# Reworking a Minibinder Against a Bacterial Phosphoesterase

The target is a bacterial phosphoesterase, a member of a broad class of enzymes that cleave phosphate ester bonds. The sequence used may be a single domain of the full protein.

Target sequence: MLIGLISDTHGLLRPEALAALQGCERIIHAGDIGKPAVLDGLRALAPVDAIRGNIDTADWAQALPDRLDLQVGDLRVHVLHDLKELDIDPQAAGIDVVIAGHSHQPNIERRDGVLYINPGSAGPRRFRLPISLALLRPEGGNAQAELIRLD

The binder is a minibinder of 94 residues, largely helical.

Starting binder sequence: SLYRDPDLQFAYLRERFLDLLRKKRGNPEFADLQESPEILEDFFRFVRDFVRENVEDFANILREIFEDGKEGDIEDTFDFLVDRFRERRRRRRQ

Predicted starting complex, target first:
């Protein structure tokens, strides 16, 4: 099972991102989508679960939640846009993976048995930050994640 | 273009960041910027310098805000610059 993690597209869906997401069974977008066409393009590859980010204030985005709780294989996954707004203890809540964007800083870190993933930004380059996305492999309840540079 | 004038970029960001700080009153994460005029002045000096070194990036951000209505870019930019400022302050104080 291969899960695509993408964030902070800001209205741009890069061909490199689509290529890196080939073969994903699901895609999770962690917000700052920018335009509905980004979701349309991702949905051509796989089912997409998405949240709103700070820029997603137009009418088309109002049907999207601010946060998601998902079951991905045997994993409980919590999705929010800004990790600084996390208001639960993921370990105590039985959450295995926390996915966030916002900072445009790609990061994979395990703390207290919880895997924290920021896929980085797959959108326009800002301030020489990396362009990236992530892949998640929920192997029998043991999550493995990988950052994919697109630049 | 007007989007590439770093003095106008800074003037706009300063007003928007002050608005954000007012909205975030009571948030302990920003207490230093809200309670210390000296830290706030230092932050805006940092922002002015950063803008002057990144004119094209800020031009693109302003286009997204004014032409595409992406006002959430202000908060994203604020958070980014606060993090950079605090990182730089920690290194200088050590």
């Amino acid at each position: 099972m291969l899960i695509g993690l993408i964030s902070d597209t800001h209205g741009l869906l890069r061909p490199e991102a689509l290529a890196a997401l080939q073969g994903c069974e699901r895609i999770i977008h962690a917000g700052d989508i920018g335009k509905p066409a980004v979701l349309d393009g991702l949905r051509a590859l796989a089912p997409v679960d998405a949240i709103r980010g700070n820029i997603d204030t137009a009418d088309w985005a109002q049907a999207l939640p601010d946060r998601l709780d998902l079951q991905v294989g045997d994993l409980r996954v919590h999705v929010l846009h800004d990790l600084k707004e996390l208001d639960i203890d993921p370990q105590a809540a039985g959450i295995d993976v926390v996915i966030a964007g916002h900072s445009h800083q790609p990061n994979i870190e395990r703390r207290d048995g919880v895997l924290y993933i920021n896929p980085g930004s797959a959108g326009p380059r800002r301030f020489r930050l990396p362009i990236s996305l992530a892949l998640l492999r929920p192997e029998g309840g043991n999550a493995q994640a990988e950052l994919i540079r697109l630049d | 273009s007007l989007y590439r004038d770093p003095d106008l970029q800074f003037a706009y960001l300063r007003e928007r960041f002050l608005d954000l700080l007012r909205k975030k009153r009571g948030n302990p994460e920003f207490a230093d910027l809200q309670e210390s005029p000296e830290i706030l002045e230092d932050f805006f000096r940092f922002v002015r310098d950063f803008v002057r070194e990144n004119v094209e990036d800020f031009a693109n951000i302003l286009r997204e805000i004014f032409e595409d209505g992406k006002e959430g870019d202000i908060e994203d930019t604020f958070d980014f610059l606060v993090d950079r400022f605090r990182e730089r302050r920690r290194r200088r104080r050590q």

The site on the target is built mostly from loops. It includes His10, Gly34, Lys35, Asn54, Ile55, Asp82, His102 and the stretch from Pro124 to Leu129, with Lys84 and Glu85 contributed by a helix. It therefore mixes greasy surface, notably Phe127, with both positive and negative charge.

In the starting design, the binder's Phe50, Asn54, Asp57, Phe58, Ile61 and Phe80 surrounded the target's Phe127. Binder residues Glu29 and Asp83 paired with the target's Lys84, while Glu64 and Asp73 paired with its Arg126. Lys70, Glu75, Asp76 and Asp79 faced the remaining loops.

Every structure and every binding effect described here was computed; none was measured in a laboratory. Each substitution was made on the template, meaning the best-predicted design up to that point, and a variant replaced the template only if it was predicted to bind better.

## Round 1: glutamate 64 to tryptophan

Glu64 sat on the binder's fourth helix, where its negative charge formed a salt bridge with the target's Arg126. The substitution exchanged that small charged group for a large, neutral aromatic ring.

Under glutamate 64 to tryptophan, binding to the target was predicted to be worse, and the template stayed as it was. The model could not place the new side chain with confidence, so no replacement contacts could be named. The likely reason is the loss of a negative charge facing an arginine.

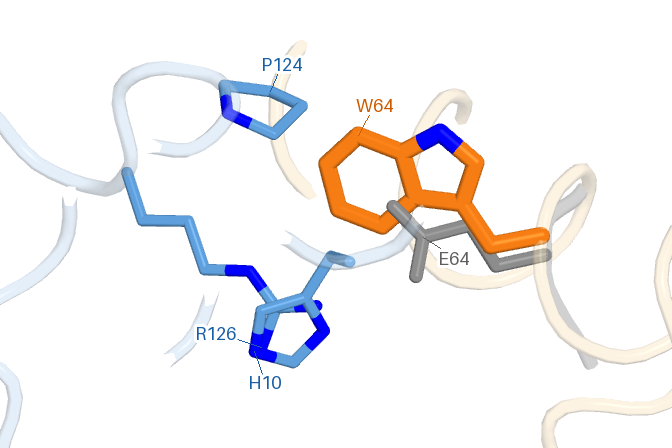
Close-up of glutamate 64 to tryptophan near the target's His10, Pro124 and Arg126, with the old side chain in gray, the new one in orange and the target's residues in blue. Only one of the repeated predictions is pictured each time, with dashes for its possible hydrogen bonds; the description keeps to bonds found in a majority of the models.

## Round 2: lysine 70 to tryptophan

Lys70 lay in a binder loop, its side chain resting against the target's Gly34 and Ile55. Tryptophan gave up the positive charge for a broad aromatic surface.

The complex between the target and the lysine 70 to tryptophan variant was predicted to bind far more tightly than the template, and the variant became the new template. Trp70 kept the contacts with Gly34 and Ile55 and added His10 and Lys35. A flat, largely nonpolar ring probably covered this patch better than a flexible charged chain.

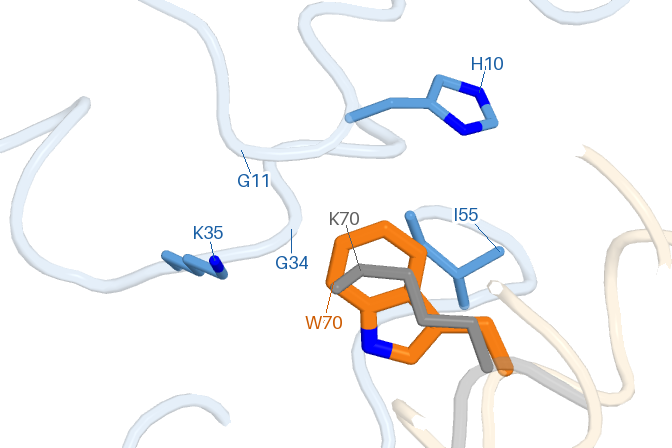
Close-up of lysine 70 to tryptophan beside the target's His10, Gly11, Gly34, Lys35 and Ile55.

## Round 3: glutamate 75 to arginine

Glu75 was on the binder's fifth helix. It made no steady contact in the template, though in the starting design it had lain near the target's Glu85, a residue of the same charge. Arginine reversed the charge at this position.

Introduced into this binder, glutamate 75 to arginine was a predicted improvement for binding, and it was carried forward. Arg75 formed salt bridges with the target's Asp82 and Glu85. The inference is simple: a positive side chain suits an acidic corner of the target.

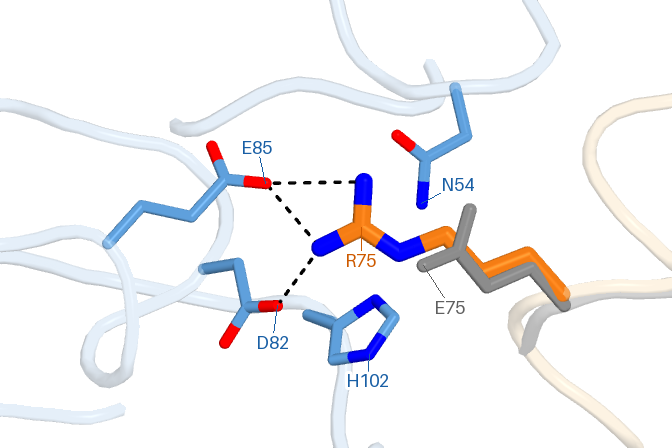
Close-up of glutamate 75 to arginine with the target's Asn54, Asp82, Glu85 and His102.

## Round 4: isoleucine 61 to aspartate

Ile61, on the fourth helix, lay against the target's Arg126 and Phe127. Aspartate is shorter and negatively charged, which offered a possible partner for the arginine but little for the phenylalanine.

Under isoleucine 61 to aspartate, binding to the target was predicted to be far worse, and the template was kept. Asp61 did form a salt bridge with Arg126, but the salt bridges from the binder's Glu64 and Asp73 to that same arginine disappeared, as did the contact with Phe127. The new charge apparently did not repay the lost greasy contact and the displaced ion pairs.

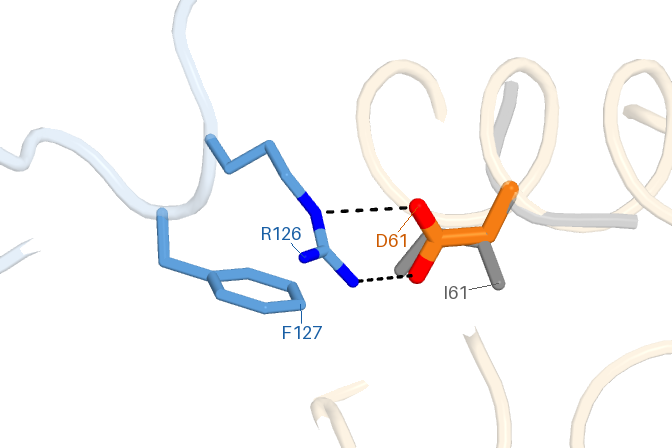
Close-up of isoleucine 61 to aspartate with the target's Arg126 and Phe127.

## Round 5: glutamate 64 to glutamine

In the current template, Glu64 made a hydrogen bond to the target's His10 as well as its salt bridge with Arg126. Glutamine has nearly the same size and shape, but no charge.

The complex between the target and the glutamate 64 to glutamine variant was predicted to bind far less tightly than the template, which was retained. Gln64 kept a hydrogen bond to Arg126 but lost the one to His10, and the binder's Trp70 lost its contact with Lys35. Because size barely changed, the missing negative charge is the likeliest cause.

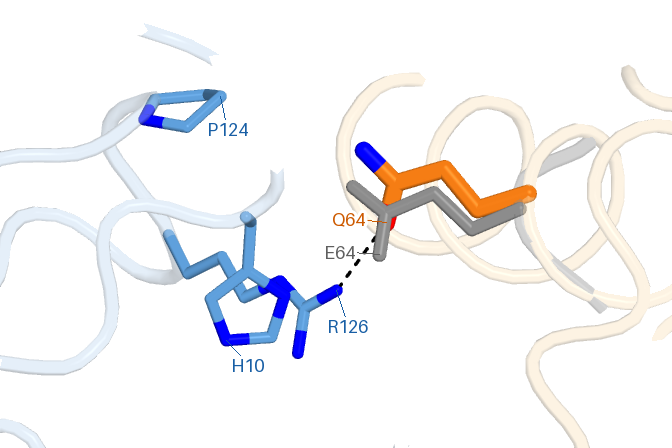
Close-up of glutamate 64 to glutamine near the target's His10, Pro124 and Arg126.

## Round 6: glutamate 64 to phenylalanine

The same residue, with the same partners in His10 and Arg126, was next exchanged for phenylalanine. This removed both the charge and any ability to hydrogen bond, leaving a nonpolar ring.

Introduced into this binder, glutamate 64 to phenylalanine was a severe predicted setback for binding, and the template did not change. Phe64 made only marginal contact with Pro124 and Arg126. A nonpolar ring probably could not stand in for a charged partner here.

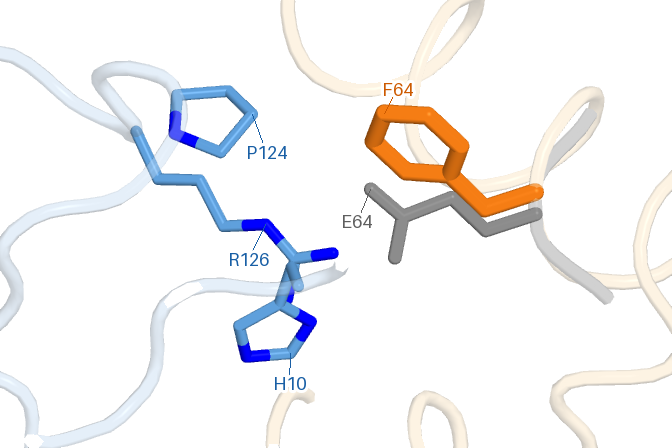
Close-up of glutamate 64 to phenylalanine near the target's His10, Pro124 and Arg126.

## Round 7: aspartate 57 to methionine

Asp57, also on the fourth helix, rested against the target's Arg126 and Phe127, and its side chain hydrogen bonded to the backbone of Phe127. Methionine offered a longer, nonpolar side chain in a greasy neighborhood.

Under aspartate 57 to methionine, binding to the target was predicted to be far worse, so the substitution was dropped. Met57 still touched Arg126 and Phe127, but the hydrogen bond was gone, and the binder's Asn54 and Ile61 lost their contacts with Phe127. The lost polar anchor seems the likeliest reason.

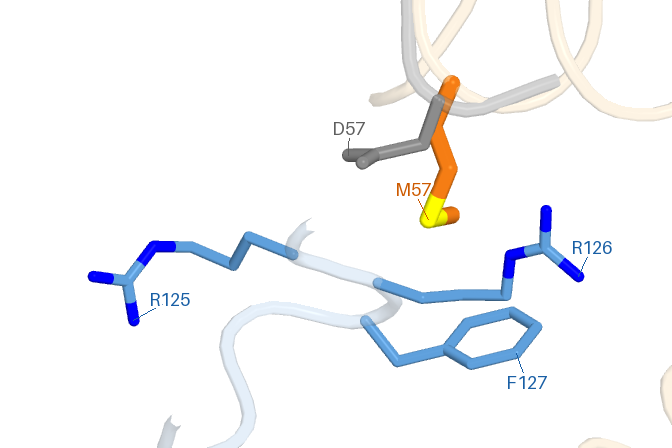
Close-up of aspartate 57 to methionine with the target's Arg125, Arg126 and Phe127.

## Round 8: tryptophan 70 to phenylalanine

Trp70, introduced earlier, covered the target's His10, Gly34, Lys35 and Ile55. Phenylalanine kept an aromatic ring but made it smaller.

The complex between the target and the tryptophan 70 to phenylalanine variant was predicted to bind more tightly than the template, and the variant took its place. Phe70 held on to His10, Gly34 and Ile55 but not Lys35, which instead formed a salt bridge with the binder's Asp68. The smaller ring may have left room for that pairing, though the contacts alone do not prove it.

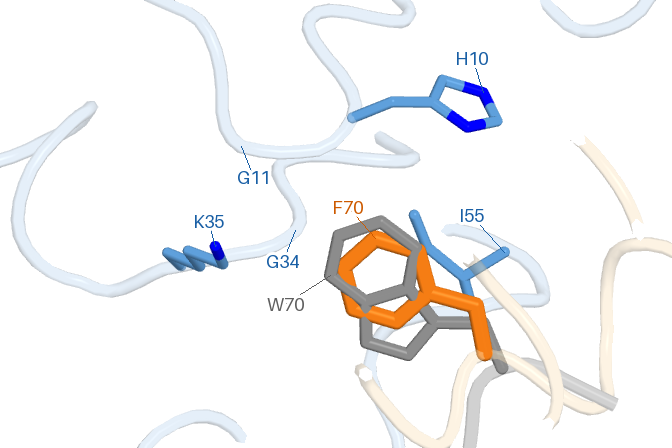
Close-up of tryptophan 70 to phenylalanine beside the target's His10, Gly11, Gly34, Lys35 and Ile55.

## Round 9: aspartate 76 to glycine

Asp76, on the fifth helix, hydrogen bonded to the target's Asn54 and His102 and lay against His102. It also sat close to the target's Asp32, which carries the same negative charge. Glycine removed the side chain altogether, giving up the bonds and the charge together.

Introduced into this binder, aspartate 76 to glycine was a predicted improvement for binding, and it joined the template. Gly76 barely met Asn54 and His102, but the backbone of the binder's Gly72 gained a hydrogen bond to Asn54. Relief from the repulsion between like charges probably outweighed the lost bonds.

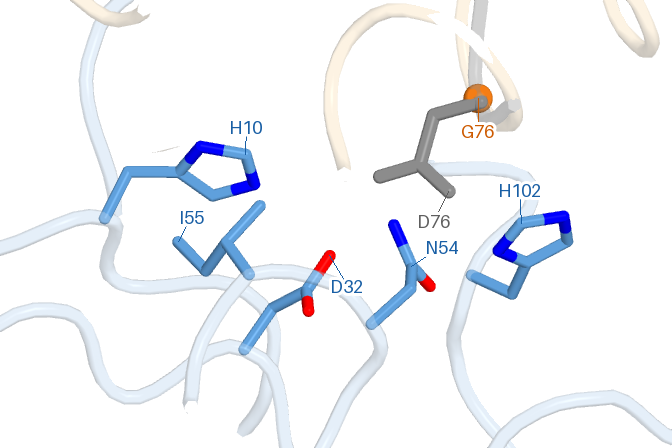
Close-up of aspartate 76 to glycine near the target's His10, Asp32, Asn54, Ile55 and His102.

## Round 10: phenylalanine 70 to isoleucine

In the updated template, Phe70 touched His10, Gly34, Lys35 and Ile55 of the target. Isoleucine stayed nonpolar but replaced the flat ring with a smaller, branched chain.

Under phenylalanine 70 to isoleucine, binding to the target was predicted to be far worse, and phenylalanine stayed. Ile70 reached only Lys35 and Ile55, and the binder's Glu64 lost its hydrogen bond to His10, although Asp73 moved into contact with that histidine. Greasiness alone was apparently not enough; the aromatic ring seems to matter.

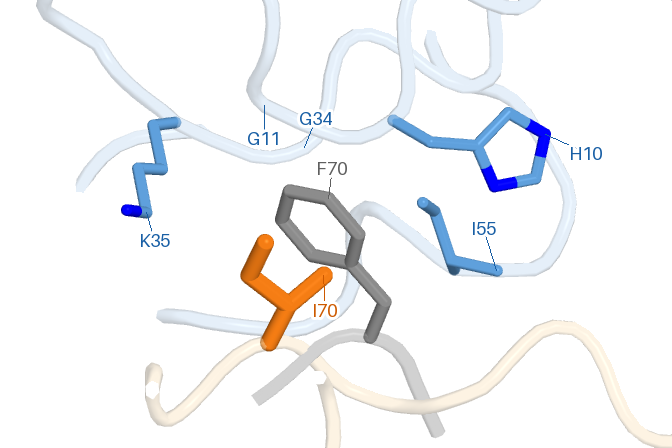
Close-up of phenylalanine 70 to isoleucine, with the old binder laid onto the new pose, near the target's His10, Gly11, Gly34, Lys35 and Ile55.

## Round 11: glycine 76 to isoleucine

Gly76 had little contact of its own with the target's Asn54 and His102. Isoleucine restored a side chain, this time bulky and uncharged.

The complex between the target and the glycine 76 to isoleucine variant was predicted to bind less tightly than the template, so glycine remained. Ile76 did rest against His102, but the backbone hydrogen bond from Gly72 to Asn54 was lost, along with Phe70's contact with Lys35. The added bulk probably disturbed neighboring contacts.

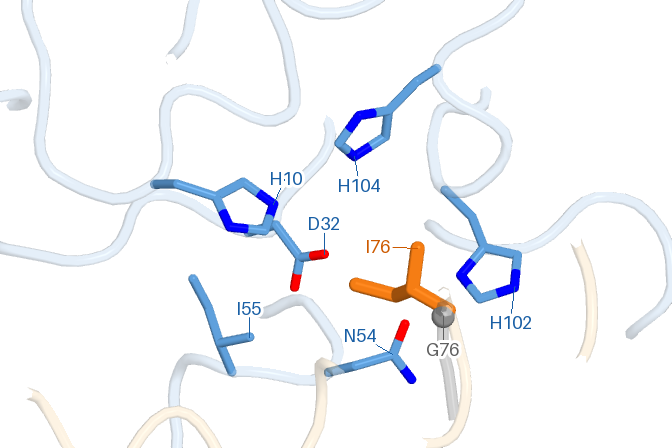
Close-up of glycine 76 to isoleucine near the target's His10, Asp32, Asn54, Ile55, His102 and His104.

## Round 12: glutamate 64 to tyrosine

Glu64 still bonded to His10 and paired with Arg126. Tyrosine combined an aromatic ring with a hydroxyl group, so some polar character was preserved without the charge.

Introduced into this binder, glutamate 64 to tyrosine was a large predicted setback for binding, and the template stood. Tyr64 only grazed His10, Gly11, Pro124 and Arg126. Contacts elsewhere also vanished, including the salt bridge from Asp68 to Lys35 and the backbone bond from Gly72 to Asn54. A hydroxyl group was evidently no substitute for a full negative charge.

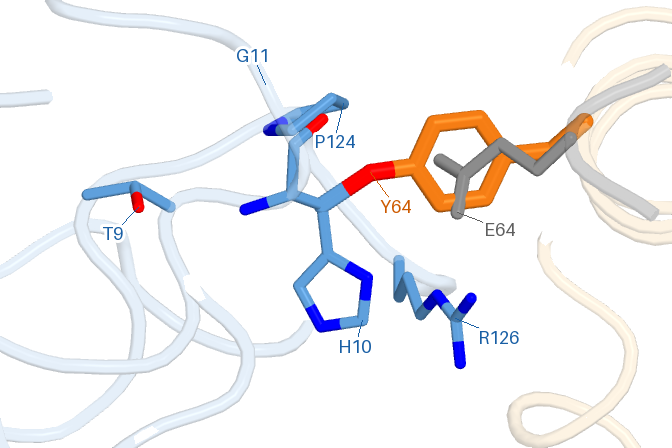
Close-up of glutamate 64 to tyrosine near the target's Thr9, His10, Gly11, Pro124 and Arg126.

## Round 13: glutamate 64 to tryptophan, revisited

The first substitution was now repeated in a changed setting, with Phe70, Arg75 and Gly76 in place. Glu64 had the hydrogen bond to His10 to lose as well as the salt bridge with Arg126.

Under glutamate 64 to tryptophan, binding to the target was predicted to be far worse, and glutamate was kept. The ring again had no reliable position, so its contacts remain unknown. Loss of the negative charge is still the simplest explanation.

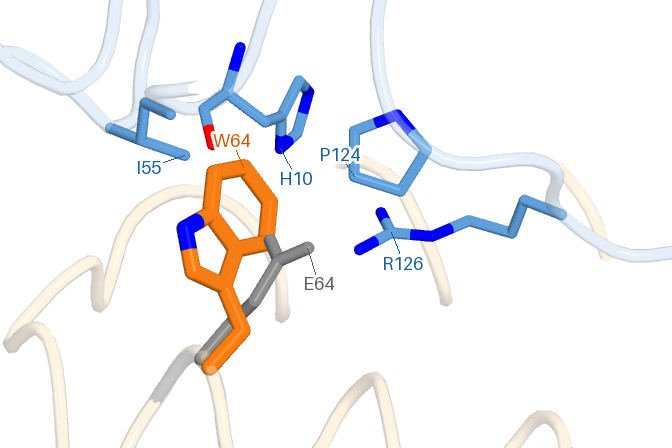
Close-up of glutamate 64 to tryptophan, with the variant laid onto the earlier design's pose, near the target's His10, Ile55, Pro124 and Arg126.

## Round 14: aspartate 79 to arginine

Asp79, on the fifth helix, hydrogen bonded to the target's His102 while lying near Asp82, a residue of like charge. Arginine reversed the charge, much as at position 75.

The complex between the target and the aspartate 79 to arginine variant was predicted to bind far less tightly than the template, which was left unchanged. Arg79 gained a salt bridge with Asp82, but it crowded the positively charged Lys84 and lost the bond to His102. That lost bond, together with the new repulsion, probably cost more than the ion pair returned.

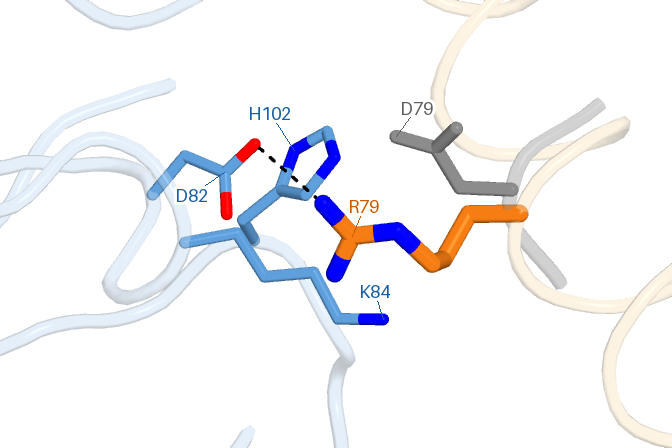
Close-up of aspartate 79 to arginine with the target's Asp82, Lys84 and His102.

## Round 15: aspartate 79 to tyrosine

The same aspartate was then exchanged for tyrosine, which removed the charge near Asp82 and set an aromatic ring close to His102.

Introduced into this binder, aspartate 79 to tyrosine was a major predicted setback for binding, and aspartate stayed. Tyr79 lay against His102 without the former hydrogen bond. Arg75 gained a bond to the target's Asn54 but lost its contact with His102, and Gly72's backbone bond to Asn54 disappeared. Losing Asp79's bond to His102 is a plausible common cause of both failures here.

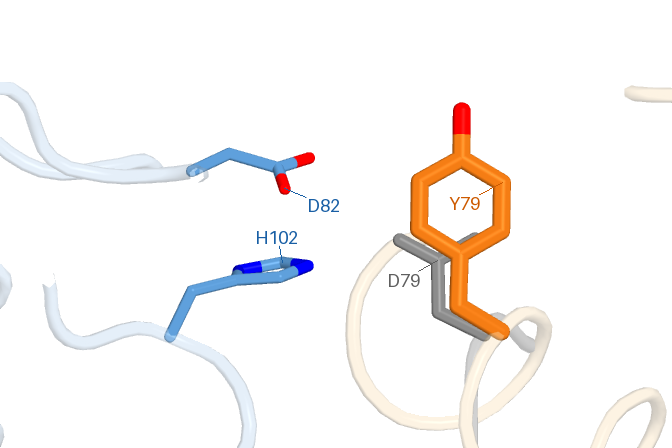
Close-up of aspartate 79 to tyrosine with the target's Asp82 and His102.

## Round 16: glycine 72 to tyrosine

Gly72, at the fifth helix, had no side chain, and its backbone hydrogen bonded to the target's Asn54. Tyrosine introduced a large ring at this position.

Under glycine 72 to tyrosine, binding to the target was predicted to be far worse, and glycine was retained. The new side chain had no dependable placement, so the contacts do not explain the result directly. A large ring may simply have been too bulky for a position working through its backbone.

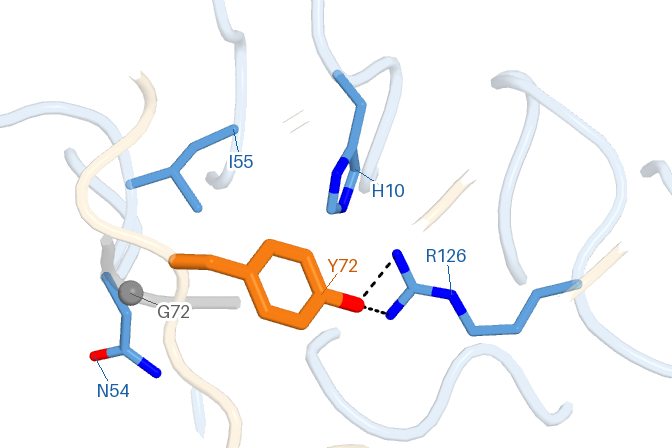
Close-up of glycine 72 to tyrosine near the target's His10, Asn54, Ile55 and Arg126.

## The final design

The best design was the template from round 9, carrying phenylalanine 70, arginine 75 and glycine 76. It was predicted to bind far better than the starting binder, and its modelled interface was confident.

Final binder sequence: SLYRDPDLQFAYLRERFLDLLRKKRGNPEFADLQESPEILEDFFRFVRDFVRENVEDFANILREIFEDGFEGDIRGTFDFLVDRFRERRRRRRQ

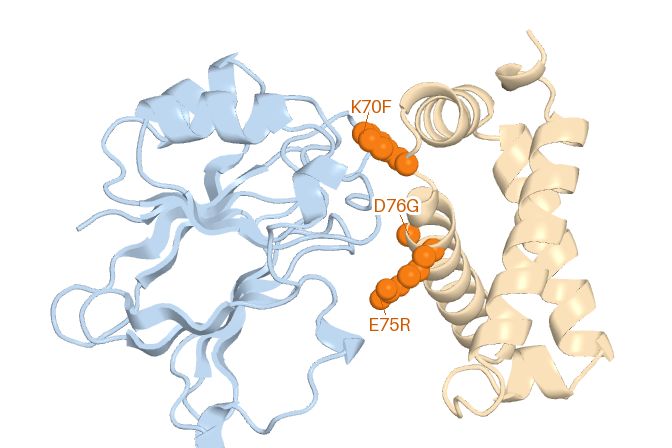
The whole final complex, with the target in pale blue, the binder in pale orange and the side chains that differ from the start shown as orange spheres.

## What this target wants from a binder

The predictions favor a greasy cluster around the target's Phe127, supplied by the binder's Phe50, Phe58, Ile61 and Phe80. Of these, only Ile61 was tested, and a charge there was costly. Asp57 belongs beside the cluster as a polar anchor to the backbone of Phe127.

Position 64 calls for a negative charge facing Arg126 and His10: glutamine, phenylalanine, tyrosine and tryptophan were all predicted to be worse. Position 70 favors an aromatic ring against His10, Gly34 and Ile55, with phenylalanine ahead of tryptophan and both ahead of lysine, while isoleucine fell well short of phenylalanine.

Along the fifth helix, the needs change from residue to residue. Position 75 favors a positive charge toward Asp82 and Glu85. Position 79 favors aspartate, whose bond to His102 seems worth its closeness to Asp82. Position 76 favors glycine over both aspartate and isoleucine, and position 72 favors glycine over tyrosine. The salt bridges from Glu29 and Asp83 to Lys84, and from Asp73 to Arg126, persisted in the final model but were never tested directly.

What to avoid, on these predictions, is removing the negative charge that faces Arg126, adding bulk near Asn54, and judging a substitution only by the contact it gains. Several variants formed a sensible new contact and were still predicted to bind worse, often as neighboring contacts were lost.